Engineer: The site on this CdiI immunity protein domain-containing protein is mostly helical, and it mixes lysines and acidic residues with a histidine and a tryptophan. How does a minibinder cover those rings while accommodating the charges around them?

The target sequence is: MPVQKYKKYYTLMFDQNKELFDHFAKIHHGYQADPSAWSDQFHQVGQDIKDVMRDWERRLCSGTERGHYAQYSSKLAEKFWLEIKQEFPLIDEVGLIKKQLAHSRLLKK

The 73-residue starting binder is: SEDEREAKKLKKELITGIKKSIKIAKKSKGPKNPIFIRHLKFLLKDVKGTNDLKELKMFKSVLMGIIQSIMAQ

This is the structural model for those sequences.
């Protein structure tokens, strides 16, 4: 398969879920500027975003898993997530609990 | 109302700031600037479509995040 399959699937994922992804892009920028103010939305909407991303990763790899392309499928998934991180570099932070860390900041002395 | 007056002022400031940010991003050579320009255009549409003070304050935070990202490149 061409190297561009992961970009095609990223574009299709984004275009078919455009309102959700545009909404999360705003939340993601707000989180970068003020994590405490945006943390709840970041983690809640971010979970929905990750569910969509995992579904499209599955679709990307599904057609490649037929026959002898299992190793190629792993490389496609890796490149797909690299494409995601160009737009959403903090996506791996989704699910980390920042409120507990903020509460314990008073104990840092 | 005071909220309506503040929202009107903030909306004008945000539209001006977003348009300036788009111009800066088009002139600079940051590798992610096409992504940031797309986000700024979404934000401009969202700001133009609301008069709610709380939403406009949230959009200010979004604009600050985008500007921070452009400058950190």
């Amino acid at each position: 398969m061409p190297v561009q399959k992961y970009k095609k699937y990223y574009t299709l994922m984004f275009d078919q879920n455009k309102e959700l992804f545009d909404h999360f892009a705003k939340i993601h920028h707000g989180y970068q500027a003020d994590p405490s103010a945006w943390s709840d939305q970041f983690h809640q909407v971010g979970q929905d975003i990750k569910d969509v991303m995992r579904d499209w990763e599955r679709r990307l790899c599904s057609g490649t898993e037929r026959g002898h392309y299992a190793q190629y499928s792993s490389k496609l998934a890796e490149k797909f997530w690299l494409e995601i991180k160009q737009e959403f570099p903090l996506i791996d932070e989704v699910g980390l609990i920042k409120k507990q860390l903020a509460h314990s900041r008073l104990l840092k002395k | 109302s005071e909220d309506e007056r503040e929202a009107k002022k903030l909306k004008k400031e945000l539209i001006t700031g977003i348009k300036k940010s788009i111009k800066i991003a088009k002139k600079s050579k940051g590798p992610k600037n096409p992504i940031f320009i797309r986000h700024l255009k979404f934000l401009l549409k969202d700001v133009k479509g609301t008069n709610d003070l709380k939403e406009l304050k949230m959009f200010k935070s979004v604009l600050m995040g985008i500007i921070q990202s452009i400058m950190a490149q």

Analyst: It faces the site with its second and third helices. All structures and binding outcomes here are computed, with no experiment behind them. Each step mutates the best binder so far, the reference, and only a predicted gain is carried forward.

Engineer: What happens with serine in place of Gly65, in helix 3? The glycine just grazes target His29 and Ala33.

Analyst: That brings a large predicted loss, and the binder has no reliable placement on the target. The helix may approach so closely here that even a small side chain crowds it.

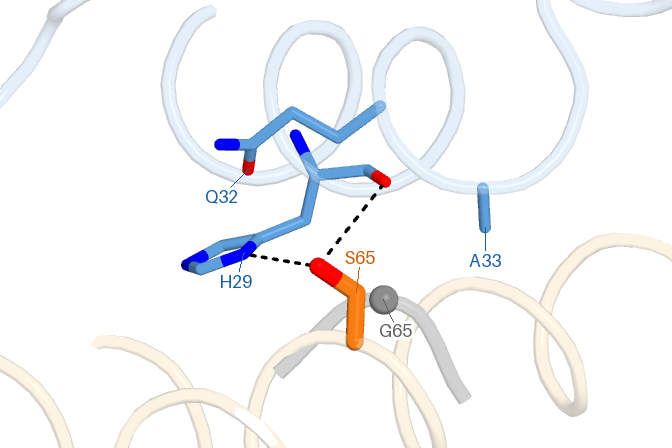
Serine in place of Gly65 is shown with target His29, Gln32 and Ala33, with the old residue in gray, the new in orange and the target's in blue. In every panel, a dashed line is a polar contact in that particular model; the description keeps to bonds found in a majority of the models.

Engineer: How about glutamine in place of Ile35 and arginine in place of Ser69? Ile35, in helix 2, rests against target Gln86 and Glu87, while Ser69, in helix 3, brushes target His29 and Gln32.

Analyst: Together they give a large predicted loss, with no convincing complex. Poorer packing at 35 or added bulk at 69 could be responsible, but the two cannot be separated.

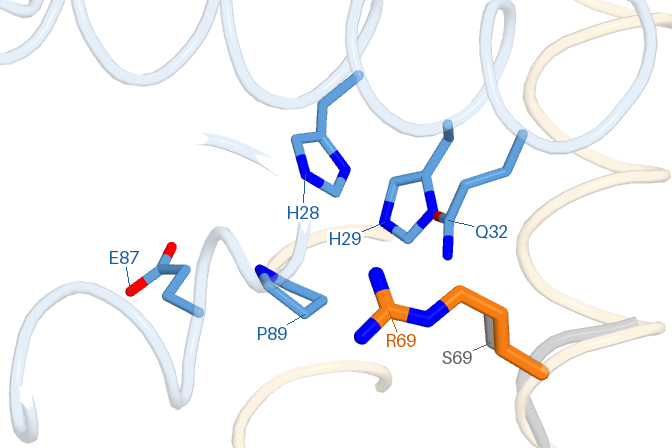
Arginine in place of Ser69, overlaid on the reference pose, appears with target His28, His29, Gln32, Glu87 and Pro89.

Engineer: Binder Asp46, in helix 2, forms a salt bridge with target Lys26. What does phenylalanine in place of Asp46 do?

Analyst: The predicted loss is large, and the docking becomes uncertain. A bulky nonpolar ring probably makes a poor substitute for a small polar partner at the lysine's charged tip.

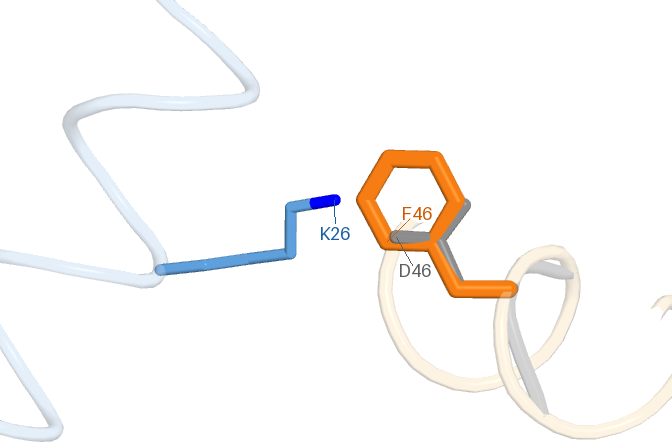
Phenylalanine in place of Asp46 is laid onto the reference pose beside target Lys26.

Engineer: And tyrosine in place of Lys32, a helix 2 residue in light contact with target Gln86?

Analyst: A large predicted loss follows, without a dependable binding arrangement. So faint a contact does not explain an effect of that size.

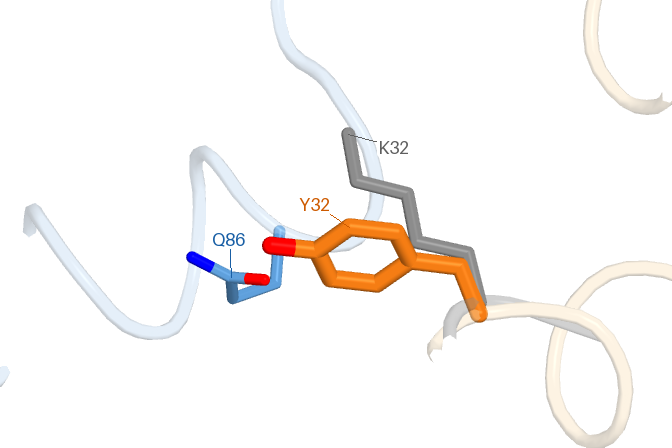
Tyrosine in place of Lys32 is shown on the reference pose with target Gln86.

Engineer: Take tyrosine in place of Met58 with phenylalanine in place of Gly65, both in helix 3. The methionine leans on target Trp38, and the glycine skims target His29 and Ala33.

Analyst: The pair suffers a large predicted loss and cannot be placed with confidence. Crowding at 65 would agree with the serine result, though the tyrosine may also contribute.

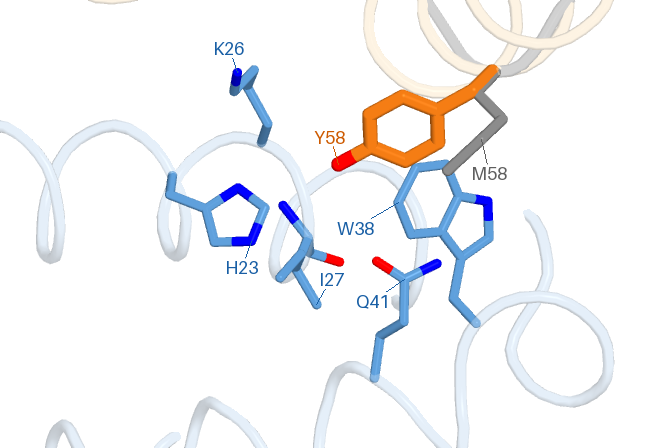
Tyrosine in place of Met58 is overlaid on the reference pose with target His23, Lys26, Ile27, Trp38 and Gln41.

Engineer: What about valine in place of His39? This helix 2 histidine sits against target Ala25, His29 and Glu87, and hydrogen-bonds to the latter two.

Analyst: It is a large predicted loss, leaving no trustworthy pose. Valine is shorter and its side chain cannot form hydrogen bonds, so it probably fails to tie those target residues together.

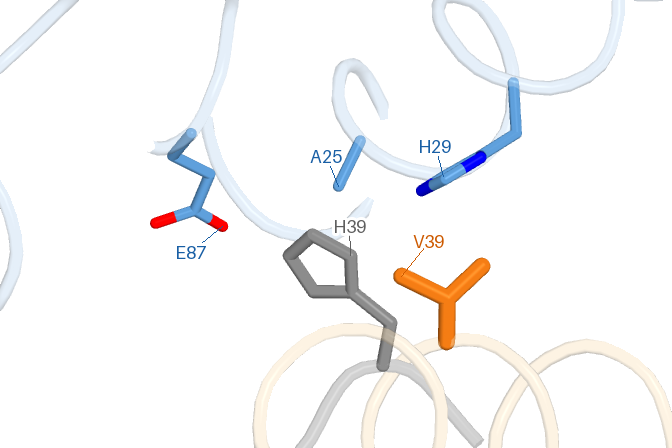
Valine in place of His39 is shown with target Ala25, His29 and Glu87.

Engineer: Binder Phe36, also in helix 2, lies against target His29. How does serine in place of Phe36 fare?

Analyst: The result is a large predicted loss, and the binder's position is unresolved. A phenyl ring offers the histidine a broad surface that serine presumably cannot match.

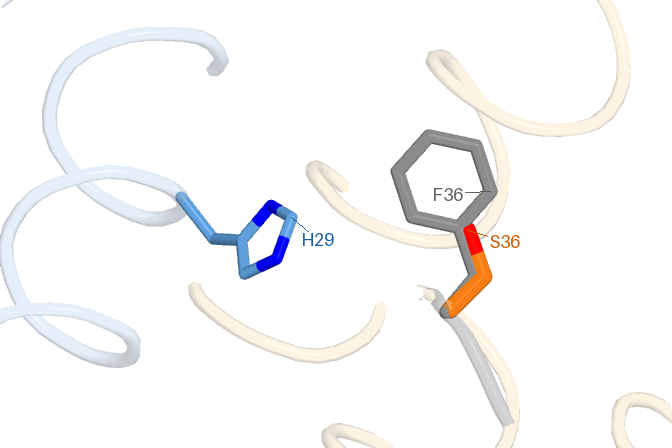
Serine in place of Phe36 is superimposed on the reference pose near target His29.

Engineer: Suppose there is tryptophan in place of Phe42 and glutamine in place of Ile66. Phe42 meets target Asp22 from helix 2, and Ile66 meets target His29 from helix 3.

Analyst: That combination shows a large predicted loss, with no clear docking. The bigger ring may fit badly, or the polar glutamine may spoil the packing on the histidine. Neither can be blamed alone.

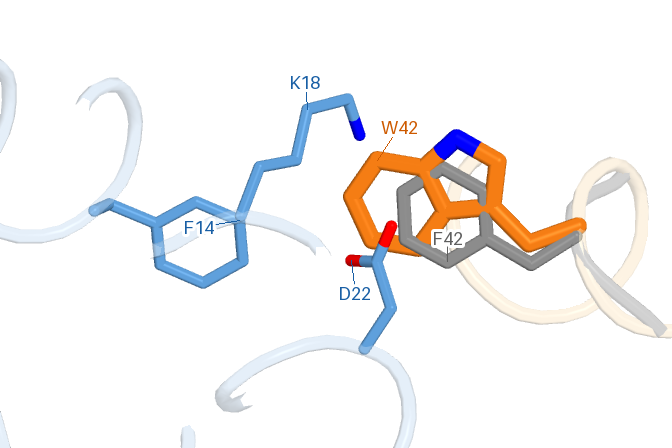
Tryptophan in place of Phe42 is laid onto the reference pose with target Phe14, Lys18 and Asp22.

Engineer: What comes of glutamate in place of Arg38, the helix 2 residue that makes a salt bridge with target Glu87?

Analyst: Reversing the charge causes a large predicted loss, and no credible complex emerges. Two carboxylates would face each other, likely turning attraction into repulsion.

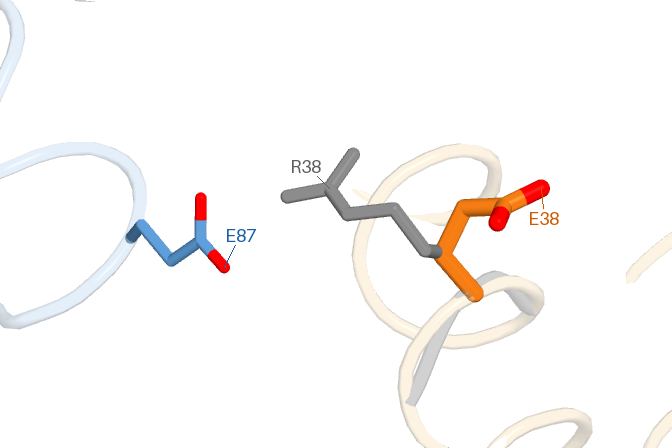
Glutamate in place of Arg38 appears on the reference pose with target Glu87.

Engineer: And serine in place of Ile66 alone, where the isoleucine presses on target His29?

Analyst: Here too the predicted loss is large and the pose doubtful. Serine has little hydrocarbon surface, which suggests that the isoleucine's fit against the ring matters.

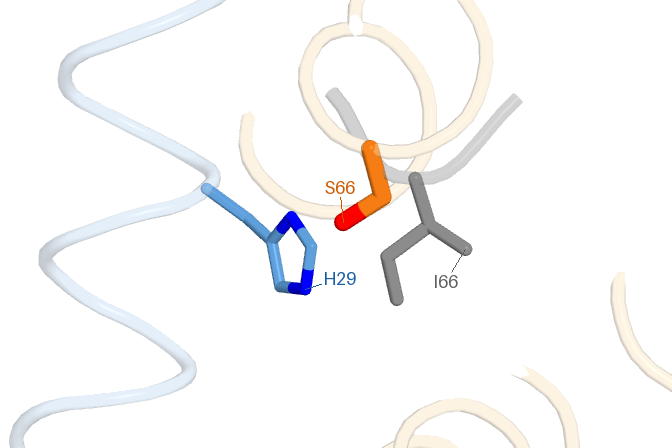
Serine in place of Ile66 is overlaid on the reference pose beside target His29.

Engineer: Consider arginine in place of Phe59 and arginine in place of Gln68, both in helix 3. Phe59 has no consistent target contact, and Gln68 only brushes target Gln32 and Ala33.

Analyst: They produce a large predicted loss, with no settled placement. The old contacts offer little explanation. Phe59 might support the binder's own fold, but its effect is not isolated.

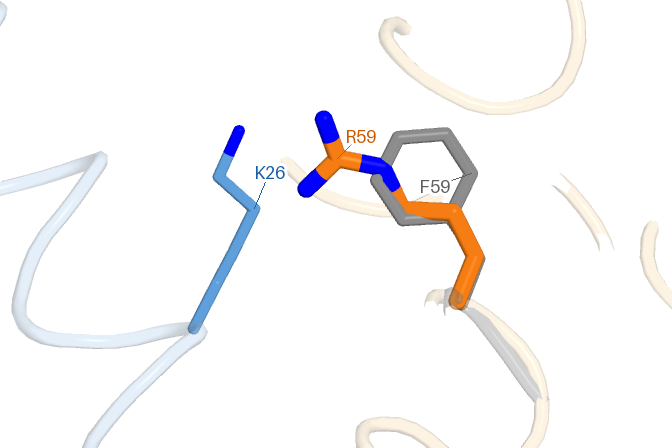
Arginine in place of Phe59 is shown on the reference pose with target Lys26.

Engineer: Binder Ser61, in helix 3, touches target Trp38. What does threonine in place of Ser61 do?

Analyst: It yields a large predicted gain and becomes the reference. Thr61 still meets the tryptophan and also nestles against target Gly30 and Ala33. Threonine keeps the hydroxyl and adds one methyl group, which plausibly fills a small gap beside those small residues.

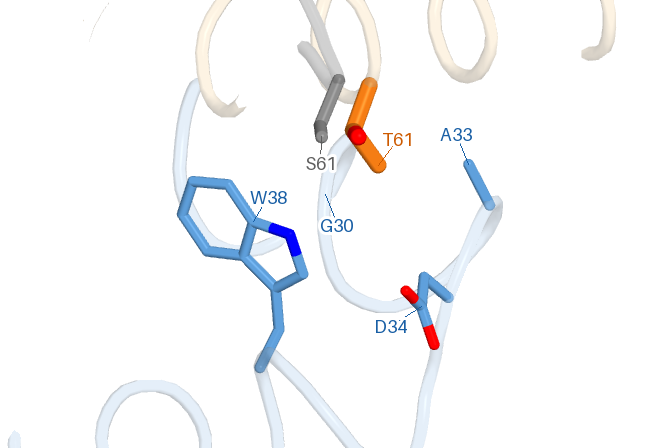
Threonine in place of Ser61 is shown with target Gly30, Ala33, Asp34 and Trp38.

Engineer: With Thr61 kept, what about proline in place of Ile35 and alanine in place of Asp46? In this reference, Ile35 rests on target Glu87 and Asp46 pairs with target Lys26.

Analyst: A large predicted loss results, and the binding geometry is uncertain. Proline can disrupt a helix, and alanine offers the lysine no polar group, so either or both could be at fault.

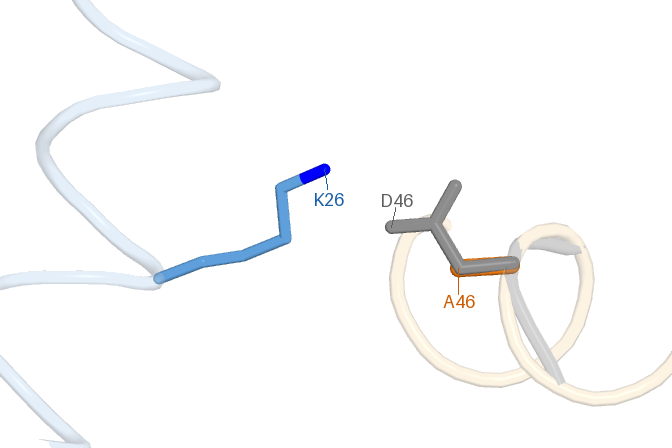
Alanine in place of Asp46 is superimposed on the reference pose near target Lys26.

Engineer: How does leucine in place of Ile66 fare at the contact with target His29?

Analyst: It incurs a large predicted loss, with no reliable pose. The two side chains have the same size but branch at different carbons, so shape seems to matter as well as hydrophobicity.

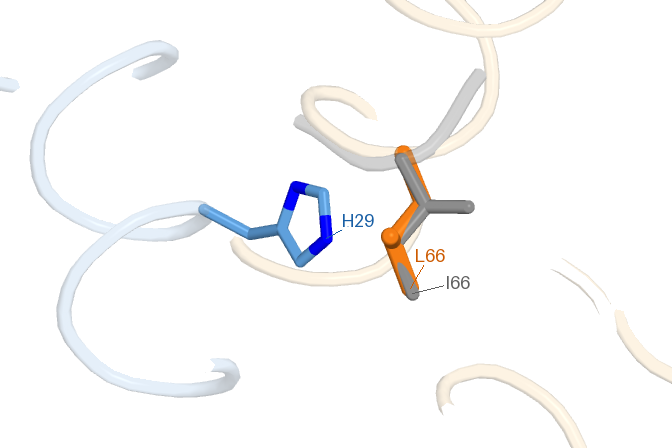
Leucine in place of Ile66 is laid onto the reference pose with target His29.

Engineer: And arginine in place of Ile66, at that same contact with target His29?

Analyst: Again there is a large predicted loss and no convincing placement. A long, flexible, charged side chain probably cannot reproduce isoleucine's compact fit.

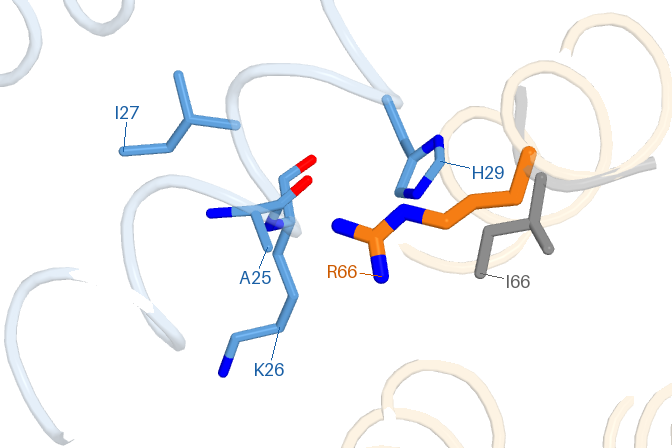
Arginine in place of Ile66 is overlaid on the reference pose with target Ala25, Lys26, Ile27 and His29.

Engineer: Take serine in place of Asp46 with lysine in place of Met58. The aspartate has its salt bridge to target Lys26, and the methionine lies on target Trp38.

Analyst: This is a predicted gain, and both mutations join Thr61 in the reference. Ser46 hydrogen-bonds to target Lys26, so the salt bridge is dispensable in this setting. Lys58 keeps the contact with target Trp38, perhaps using its hydrocarbon stretch much as methionine does. Which mutation supplies the gain is unknown.

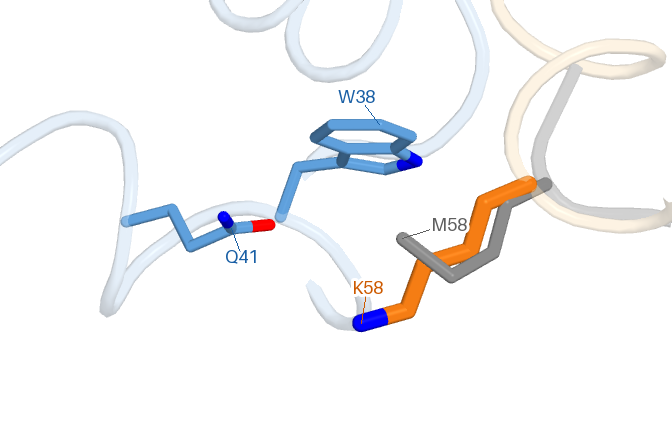
Lysine in place of Met58 is shown with target Trp38 and Gln41.

Engineer: What happens with asparagine in place of Phe36, whose ring leans on target His29?

Analyst: The predicted loss is large. Asn36 makes no lasting contact with the target, and binder Lys32 loses both its packing on target Gln86 and the hydrogen bond it has in this reference to that residue's backbone. The ring may therefore help seat this whole stretch of helix 2.

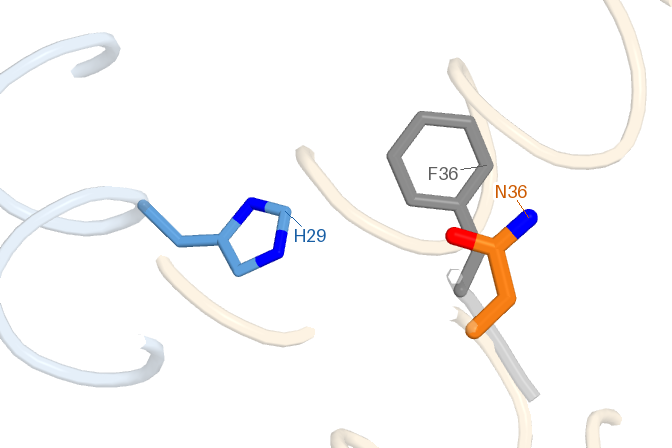
Asparagine in place of Phe36 is shown with target His29.

Engineer: How about threonine in place of Phe36, again opposite target His29?

Analyst: That also gives a large predicted loss, this time without a dependable pose. With serine, asparagine and threonine all losing, the position appears to need a large nonpolar surface.

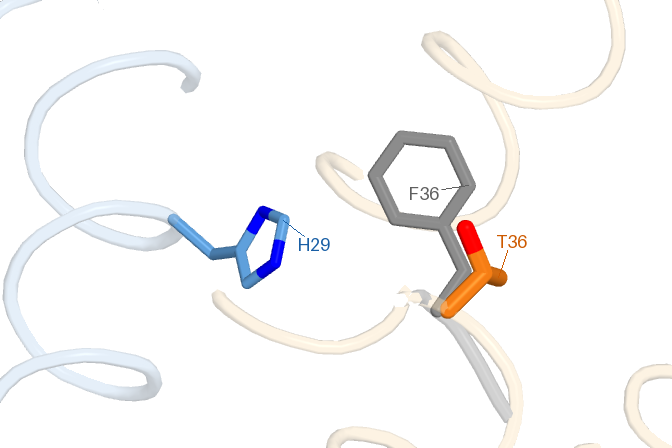
Threonine in place of Phe36 appears on the reference pose beside target His29.

Engineer: Binder Phe42 now rests against target Asp22 and Lys26. What does glutamate in place of Phe42 do?

Analyst: It brings a predicted gain and is kept. Glu42 forms a salt bridge with target Lys18 while still touching target Asp22, which puts like charges close together. Elsewhere, binder Leu43 picks up contact with target Lys26, and binder Arg38 loses contact with target Phe14. The new ion pair and packing probably outweigh those costs.

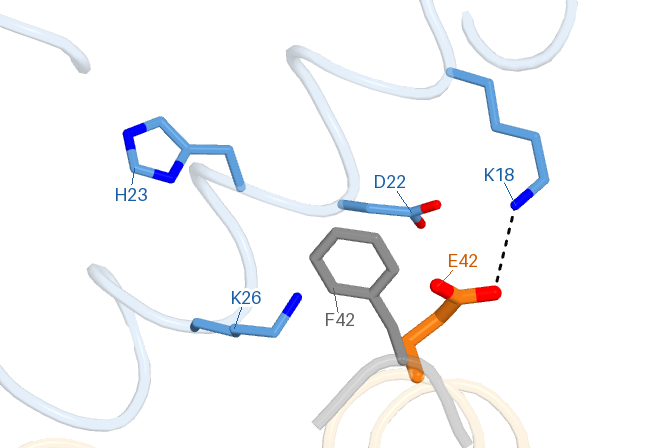
Glutamate in place of Phe42 is shown with target Lys18, Asp22, His23 and Lys26.

Engineer: Which design is best overall?

Analyst: The one carrying Glu42, Ser46, Lys58 and Thr61. It shows a large predicted gain over the start, and its interface is modelled with confidence.

Its sequence is: SEDEREAKKLKKELITGIKKSIKIAKKSKGPKNPIFIRHLKELLKSVKGTNDLKELKKFKTVLMGIIQSIMAQ

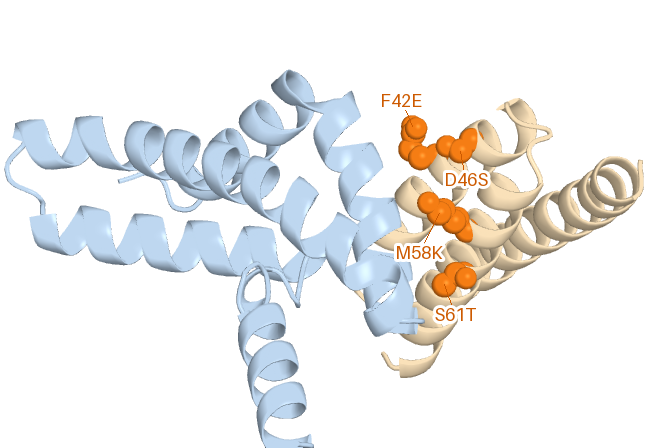
The whole final complex is shown with the target in pale blue, the binder in pale orange and the side chains that differ from the start as orange spheres.

Engineer: So what does this target want from a binder?

Analyst: The predictions favor a close fit around target His29, supplied by the binder's aromatic Phe36, branched Ile66 and hydrogen-bonding His39. Target Glu87 takes a hydrogen bond from that same histidine and a salt bridge from binder Arg38. Binder Ile35 adds nonpolar packing on target Gln86 and Glu87, while binder Lys32 reaches the glutamine's backbone.

Against target Trp38, they favor the hydrocarbon portions of binder Lys58, Thr61 and Val62, with the clearest evidence for threonine. The target's lysines suit polar partners: binder Glu42 for Lys18, and binder Ser46 for Lys26, which binder Leu43 and Val62 also flank.

They disfavor small polar residues at binder position 36, an acid at 38, valine at 39, tyrosine at 32, phenylalanine at 46, and every replacement tried for Gly65 or Ile66. The best predicted binding comes from preserving the fit around the target's histidine while refining contacts at its tryptophan and lysines.